Side-chain swaps in a nanobody against a DsrE family protein

The target is a DsrE family protein from Bacteroidota: MKKLVLFIALLLGCMFQTQAQALAQPEYNDPDKPTTIGIIISTNDEETIWNVMRFANYSIEWGNKVSIFLLGKGVEIEGLSQTNKDIKEQVDKYLDLDGTIYGCQVCFQSRKQTNKICKLGCIQDMYDVVKKNKVVLTF

The starting nanobody, numbered sequentially along its chain: QVQLQESGGGLVQPGGSLRLSCAASGTIVRYITMGWYRQAPGKERELVASITAYGKKKYAESVEGRFTISRDNVKNTLYLQMNSLKPEDTAMYYCRDSPRDSWGQGTQVTVSS

Modelled complex:
């Protein structure tokens, strides 16, 4: 009875170790497998916005699902796209690729800013961008 | 190393149809944005159609409603169904793996008037 219990415990330990190794293995970080990327943009810096939008577009071309939430100063990308041709080009490409983009409703309202590029979102949409994506970046 | 092999081109009369195929290896067509491009002699290579990993399709205005991009995930193959062909569709057609900027050697489509 003791030898049988010990043998079963060893088999169970090996199975758990194998499952833990599989869960911890880089397969869910496999660079060839598409993933989900959430991006919070809270800056109005034009150089940063331009490069973040380029990264978002490149990521979609690699098959990743990208969701953007515009927070605070980030909602100013609408106005920046009207005066910066390079930003407009990348934003237009993002929408053509069917990228998801939300804007903080309170942040637009507090700025009395119009919105032509994104869905107005609430705290739940920001939560969803953070919670439902495997990779989350903030700028 | 991505390899893209186009086939299905040929000579066709105006109003006819062709189906182009692009067999891929070294990439997974479902995972990335794929596209069809064409180049007529003396002209720049232009986008004809593209499909994203999530199935969003985009077409050049000149082929909208006549051409359909699709893929077969089991065969790892990209398709272009070309209907109502016109002489101006005459070109070399190329398959592209967009993020890797990898191209096939092309298949000739000739629409005789």
């Amino acid at each position: 009875m003791k030898k049988l219990v010990l043998f079963i415990a060893l088999l169970l330990g090996c199975m758990f170790q194998t499952q833990a190794q599989a869960l911890a293995q880089p397969e869910y970080n496999d660079p060839d497998k598409p993933t989900t990327i959430g991006i919070i943009i809270s800056t109005n810096d034009e150089e940063t916005i331009w490069n973040v939008m380029r990264f978002a577009n490149y990521s979609i071309e690699w098959g990743n699902k990208v969701s953007i939430f515009l927070l605070g100063k980030g909602v100013e990308i609408e106005g920046l796209s009207q005066t910066n041709k390079d930003i407009k080009e990348q934003v237009d490409k993002y929408l053509d690729l069917d990228g998801t983009i939300y804007g903080c409703q309170v942040c637009f309202q507090s700025r009395k800013q119009t919105n032509k590029i994104c869905k107005l979102g609430c705290i739940q949409d920001m939560y969803d961008v953070v919670k439902k994506n495997k990779v989350v970046l903030t700028f | 190393q991505v390899q893209l092999q186009e086939s299905g081109g040929g000579l066709v009369q105006p109003g006819g149809s062709l189906r182009l195929s692009c067999a891929a290896s070294g990439t997974i067509v479902r995972y990335i944005t794929m596209g069809w491009y064409r180049q007529a002699p003396g002209k720049e290579r232009e986008l004809v159609a593209s499909i994203t990993a999530y199935g969003k399709k985009k077409y050049a205005e000149s082929v909208e409603g006549r051409f359909t991009i699709s893929r077969d995930n089991v065969k790892n193959t990209l398709y272009l169904q070309m209907n109502s062909l016109k002489p101006e569709d005459t070109a070399m057609y190329y398959c592209r793996d967009s993020p890797r900027d990898s191209w096939g050697q092309g298949t000739q489509v000739t629409v005789s008037s």

Every structure and outcome here is a computed prediction, untested by experiment.

1. Problem: Predict the direction in which p.Lys56His + p.Arg100Phe shifts affinity for the target. Solution: Downward; affinity likely drops. The swaps replace positively charged side chains in the binder's CDR2 and CDR3 loops with rings. Neither this candidate nor its parent, the starting design, has a reliable placement on the target, so contacts cannot explain the drop.

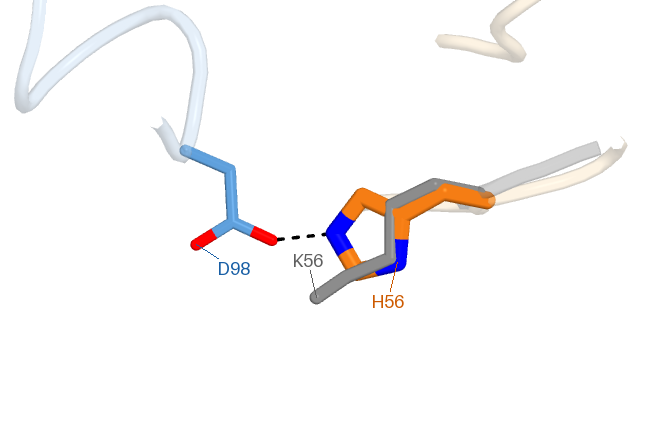
The p.Lys56His swap near target Asp98, with the old binder laid onto the new pose; in close-ups, old side chains are gray, new ones orange and target residues blue. Each close-up shows one of several predicted models, with close polar atoms joined by dashes; the discussion ignores those that don't recur across predictions.

2. Problem: Predict the outcome of p.Ser98Asp + p.Pro99Met on complex formation. Solution: Complex formation is predicted to be disfavoured. CDR3 gains a negative charge and loses a rigid proline, but with the binding geometry still uncertain, neither change can be blamed.

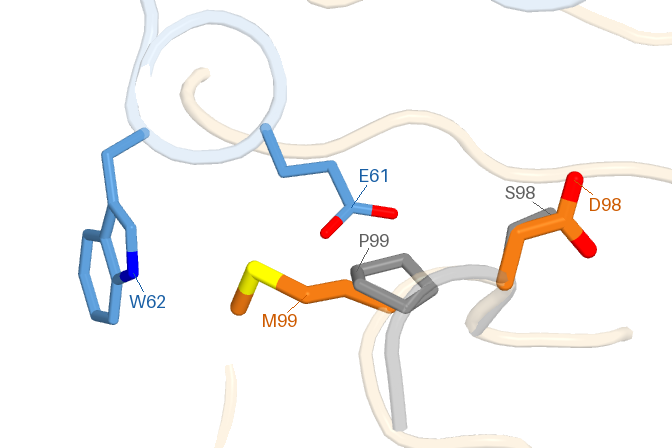
The p.Ser98Asp + p.Pro99Met swaps with target Glu61 and Trp62, the old binder laid onto the new pose.

3. Problem: Does p.Ile32Val + p.Ser98Asn weaken the interaction with the target? Solution: No, the predicted interaction is essentially unaffected. Both swaps are mild, trimming a hydrophobic side chain in CDR1 and enlarging a polar one in CDR3. No dependable pose emerges, and the parent stays.

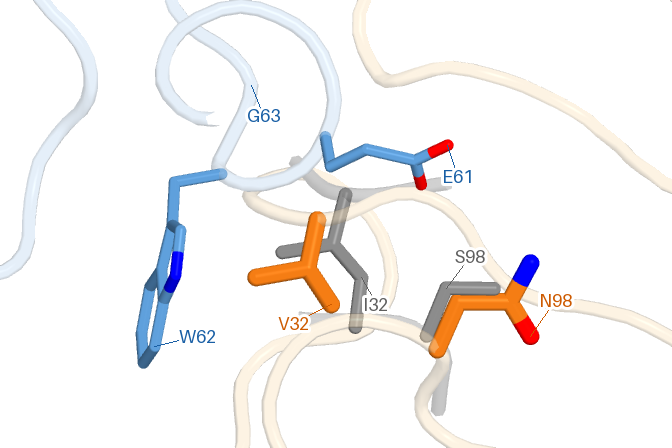
The p.Ile32Val + p.Ser98Asn swaps with target Glu61, Trp62 and Gly63.

4. Problem: If p.Ala53Leu is introduced, does binding go down? Solution: Yes, it is predicted to drop. A methyl group in CDR2 becomes a bulky, branched side chain. There are no trustworthy contacts before or after, so the cause is unknown.

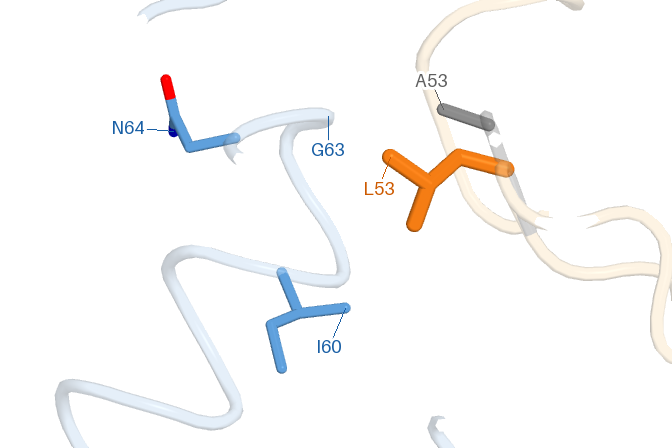
The p.Ala53Leu swap with target Ile60, Gly63 and Asn64.

5. Problem: Which way does p.Pro99Phe shift affinity? Solution: Downward; affinity likely drops. The pose remains unresolved. Methionine at this CDR3 position also accompanied a decline, so proline's restraint on the backbone may be useful. The starting design remains the parent.

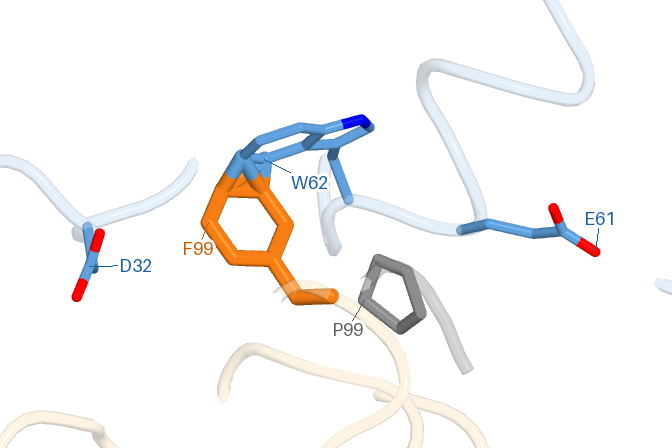
The p.Pro99Phe swap with target Asp32, Glu61 and Trp62.

6. Problem: Predict the outcome of p.Ile32Ala + p.Lys56Trp on complex formation. Solution: Complex formation is predicted to be strongly favoured. The binder now settles into a defined pose. Its Trp56, in CDR2, lies against target Leu97 and Asp98 and hydrogen-bonds to the backbone of target Asp96, while its Ala32, in CDR1, only grazes target Glu61. Tryptophan offers both a broad nonpolar face and a hydrogen-bond donor, which plausibly suits this helix end, though the paired swaps cannot be credited separately. This candidate becomes the parent.

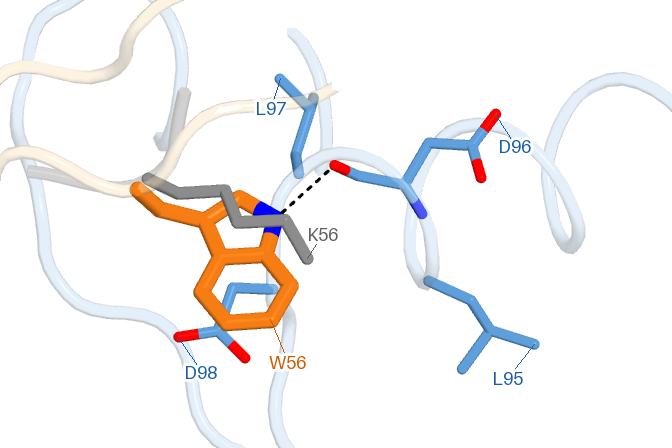
The p.Lys56Trp swap with target Leu95, Asp96, Leu97 and Asp98.

7. Problem: Does p.Tyr54Gln + p.Lys57Ile weaken the interaction? Solution: Yes, it is predicted to weaken greatly. In the parent's CDR2, Tyr54 rests on target Gly63, Asn64 and Lys65 and hydrogen-bonds to the backbones of Gly63 and Lys65. Glutamine keeps only the bond to Gly63 and the packing on Lys65. Binder position 57 makes no lasting contact either way, so the lost ring is the likelier cause. New contacts, from binder Tyr31 to target Lys33 and binder Ala53 to target Gly63, do not compensate.

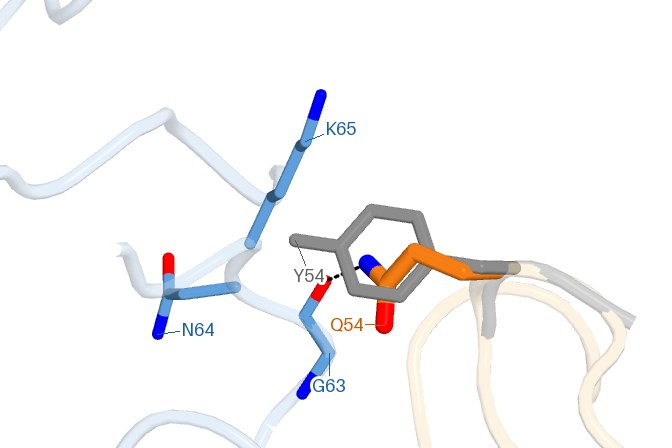
The p.Tyr54Gln swap with target Gly63, Asn64 and Lys65, the old binder laid onto the new pose.

8. Problem: If p.Trp56Pro is introduced, does binding go down? Solution: Yes, it is predicted to fall sharply. Proline still touches target Asp98 but gives up tryptophan's packing on Leu97 and its bond to the Asp96 backbone. Binder Tyr54 also loses its bond to target Gly63. This lone swap suggests that Trp56 is an anchor, although proline may distort CDR2 as well.

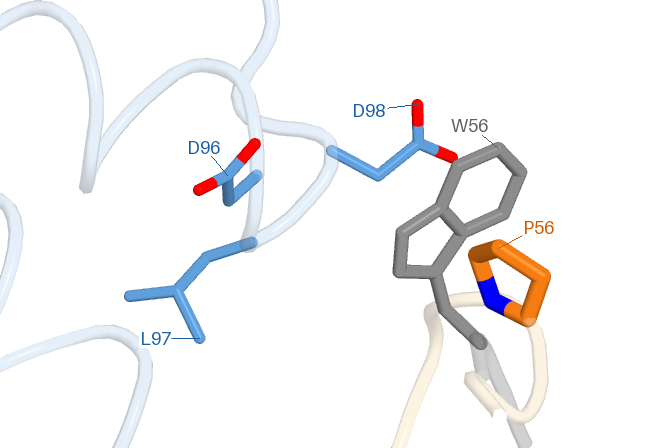
The p.Trp56Pro swap with target Asp96, Leu97 and Asp98.

9. Problem: Predict the direction in which p.Tyr54Trp shifts affinity. Solution: Upward; affinity likely rises. Tryptophan gives up tyrosine's backbone hydrogen bonds and its packing on target Gly63, but stays against Asn64 and Lys65, reaches Ile60 and Asp98, and hydrogen-bonds to Asp98. Binder Thr52 also comes to rest on target Leu97. The larger ring seems to pay off by bridging separate stretches of the target chain. This candidate is the new parent.

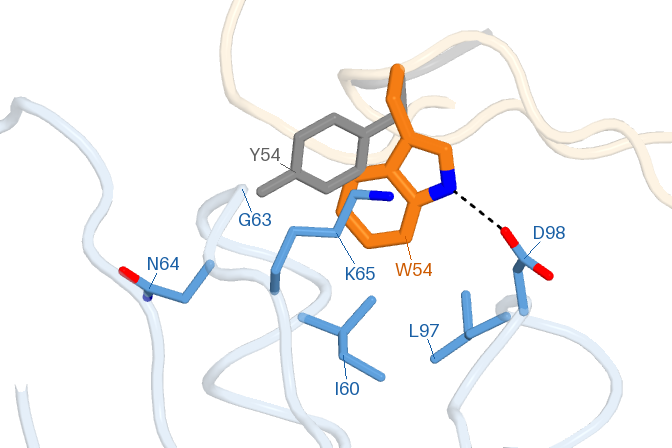
The p.Tyr54Trp swap with target Ile60, Gly63, Asn64, Lys65, Leu97 and Asp98.

10. Problem: Predict the outcome of p.Ser98Val on complex formation. Solution: It is predicted to leave complex formation about the same. Serine and valine at this CDR3 position both sit against target Glu61, so the hydroxyl appears dispensable. The parent keeps Ser98.

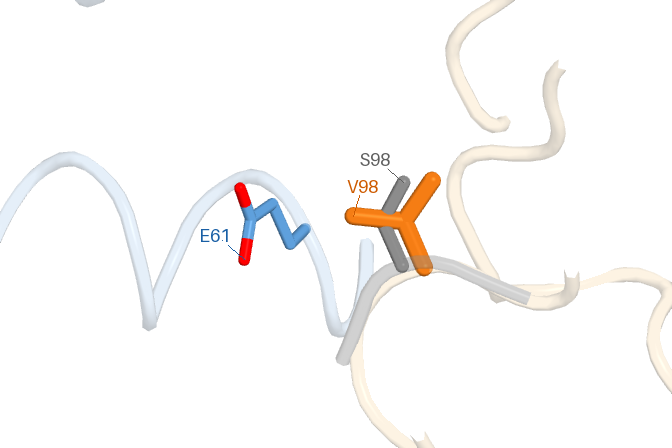
The p.Ser98Val swap with target Glu61.

11. Problem: Does p.Arg30Gln weaken the interaction? Solution: No, the modelled interaction is essentially unaffected. Neither side chain at this CDR1 position engages the target consistently, which probably explains why the charge is not missed. The swap is not kept.

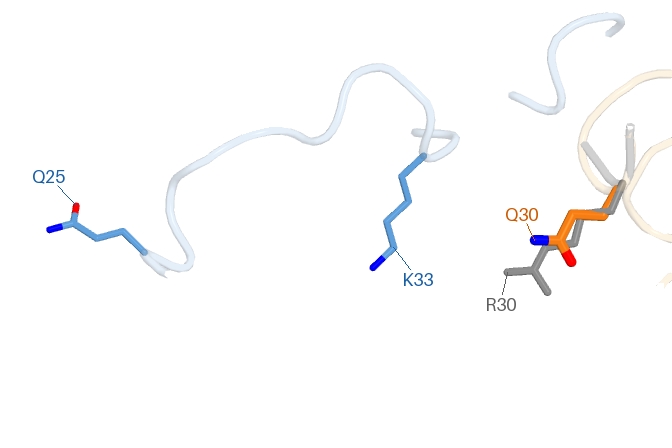
The p.Arg30Gln swap with target Gln25 and Lys33.

12. Problem: If p.Pro99Met + p.Arg100Trp is introduced, does binding go down? Solution: Yes, it is predicted to drop steeply. In the parent's CDR3, Pro99 lies against target Glu61 and Trp62, and Arg100 against Trp62. The candidate no longer holds a reliable pose. A looser backbone, the added bulk or the lost charge could each spoil the fit to this helix.

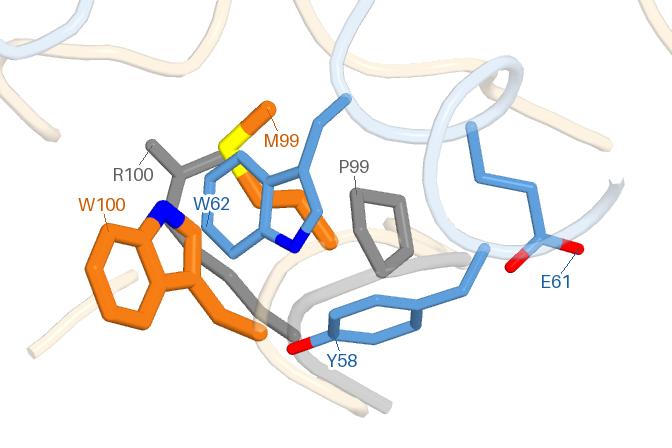
The p.Pro99Met + p.Arg100Trp swaps with target Tyr58, Glu61 and Trp62, the variant laid onto the earlier design's pose.

13. Problem: Which way does p.Thr33Leu + p.Ser50Trp shift affinity? Solution: Upward; affinity likely rises. In CDR1, Leu33 keeps threonine's packing and backbone-to-backbone hydrogen bond with target Glu61, and adds contact with target Leu97. In CDR2, Ser50 made no persistent contact, whereas Trp50 lies on target Lys93 and Leu97. Fuller burial of Leu97 among nonpolar side chains is a plausible reason, though each swap's share is unknown. Both pass into the new parent.

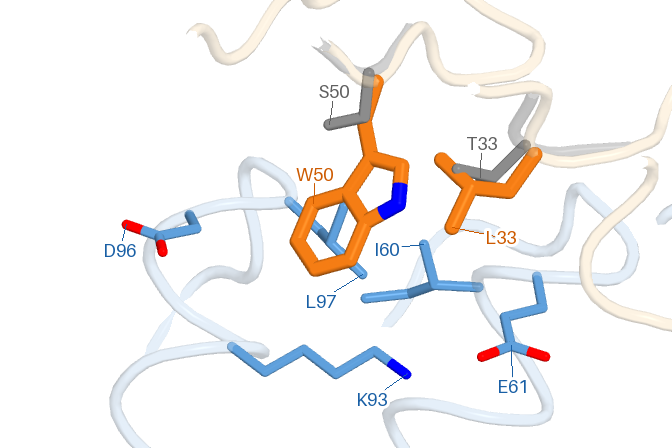
The p.Thr33Leu + p.Ser50Trp swaps with target Ile60, Glu61, Lys93, Asp96 and Leu97.

14. Problem: Predict the outcome of p.Thr52Ile on complex formation. Solution: Complex formation is predicted to be strongly disfavoured. In CDR2, Thr52 packs against target Leu97, but isoleucine only brushes Ile60, Leu97 and Asp98. Binder Trp54 loses its packing on target Ile60 and Asp98, and a new contact between binder Tyr31 and target Asp32 does not make up for it. The larger side chain may crowd Trp54, or the threonine hydroxyl may help shape the loop.

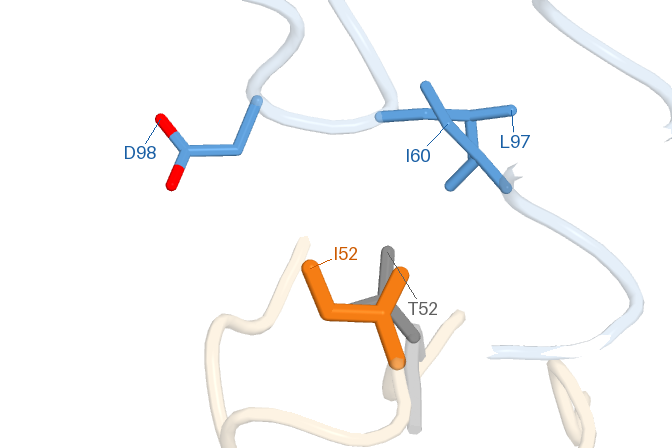
The p.Thr52Ile swap with target Ile60, Leu97 and Asp98.

15. Problem: Does p.Leu33Phe + p.Ser98Ala weaken the interaction? Solution: Yes, it is predicted to weaken severely. In the parent, both binder residues touch target Glu61, and Leu33 also bonds to its backbone and meets Leu97. The candidate's placement becomes uncertain. Since position 98 tolerated valine, an oversized ring at 33 is the likelier cause, but neither swap is tested alone.

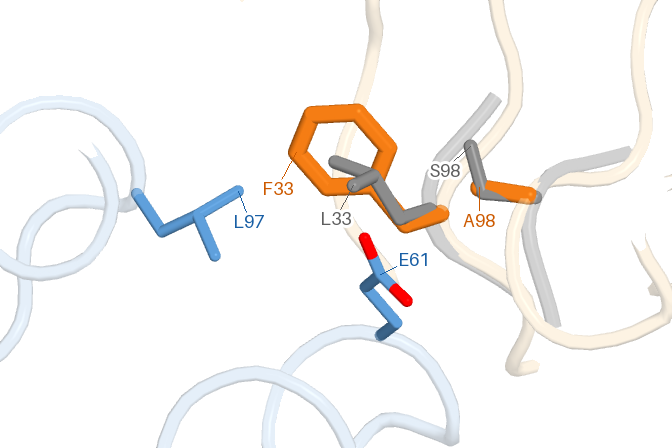
The p.Leu33Phe + p.Ser98Ala swaps with target Glu61 and Leu97.

16. Problem: If p.Arg100Met is introduced, does binding go down? Solution: Yes, it is predicted to drop. Binder Arg100 packs against target Trp62, which methionine hardly reaches, and the loss stands even though binder Val29 now meets that ring. Arginine's flat, charged tip may suit the aromatic face, which would also fit the declines when phenylalanine or tryptophan replaced it in paired swaps.

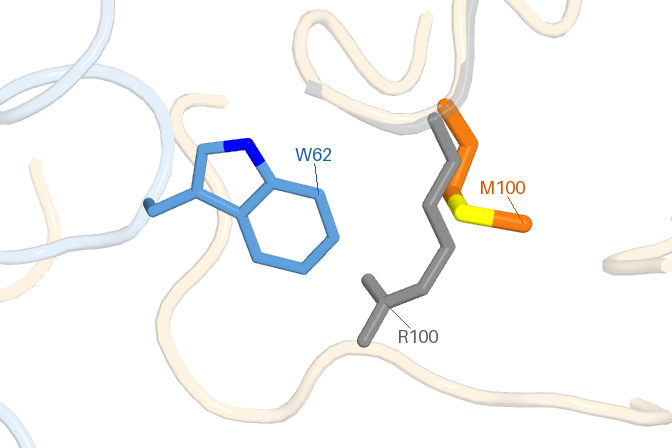
The p.Arg100Met swap with target Trp62.

17. Problem: Predict the direction in which p.Trp54Leu + p.Trp56Lys shifts affinity. Solution: Downward; affinity likely drops. Binder Leu54 keeps none of tryptophan's stable contacts. Binder Lys56 touches target Asp98 and forms a salt bridge with it, but loses Leu97 and the bond to the Asp96 backbone. Elsewhere, binder Leu33 leaves target Leu97, binder Trp50 trades target Lys93 for Asp96, and binder Ser98 exchanges packing on target Glu61 for a hydrogen bond. The new polar contacts apparently cannot replace the two rings, and the parent stays.

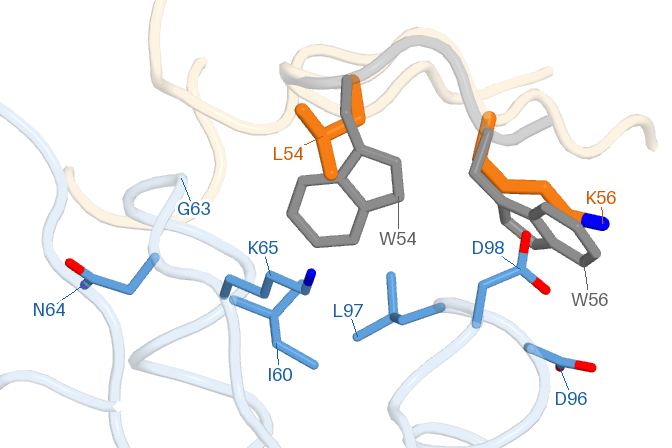
The p.Trp54Leu + p.Trp56Lys swaps with target Ile60, Gly63, Asn64, Lys65, Asp96, Leu97 and Asp98.

The best design is candidate 13, which carries p.Ile32Ala + p.Thr33Leu + p.Ser50Trp + p.Tyr54Trp + p.Lys56Trp. It has a confidently modelled interface and is predicted to bind far better than the starting design.

Its sequence: QVQLQESGGGLVQPGGSLRLSCAASGTIVRYALMGWYRQAPGKERELVAWITAWGWKKYAESVEGRFTISRDNVKNTLYLQMNSLKPEDTAMYYCRDSPRDSWGQGTQVTVSS

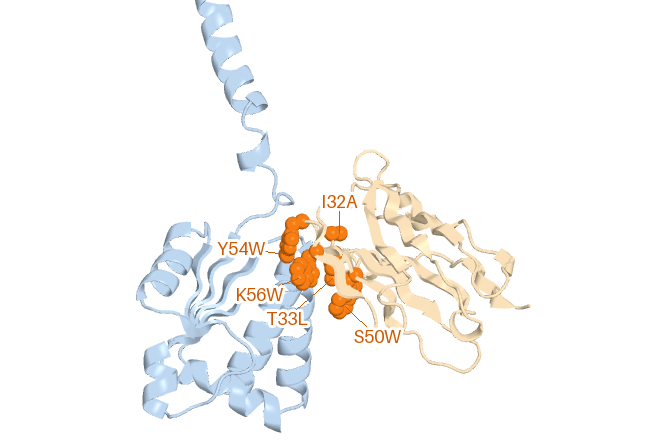
The whole final complex, with the target pale blue, the binder pale orange and side chains that differ from the start as orange spheres.

What does this target want from a binder? The predictions favour broad nonpolar cover around target Leu97, supplied by binder Leu33, Trp50, Thr52 and Trp56. They favour large rings that can also donate hydrogen bonds at binder positions 54 and 56: Trp54 spans target Ile60, Asn64, Lys65 and Asp98, while Trp56 bonds to the Asp96 backbone. Beside them, binder Lys58 forms a salt bridge with target Asp96, though no swap tests its worth.

Along the target's Glu61 to Gly63 stretch, the modelled interface relies on backbone hydrogen bonds from binder Leu33 to Glu61 and from binder Tyr31 to Gly63. In CDR3, the predictions favour keeping the rigid Pro99 and the charged Arg100 against target Trp62. Binder position 30 tolerates glutamine, and position 98 tolerates valine.

The predictions argue against removing the rings at binder positions 54 and 56, even in exchange for a salt bridge, and against adding bulk indiscriminately. Threonine is preferred to isoleucine at 52 and, less certainly, alanine to leucine at 53 and leucine to phenylalanine at 33.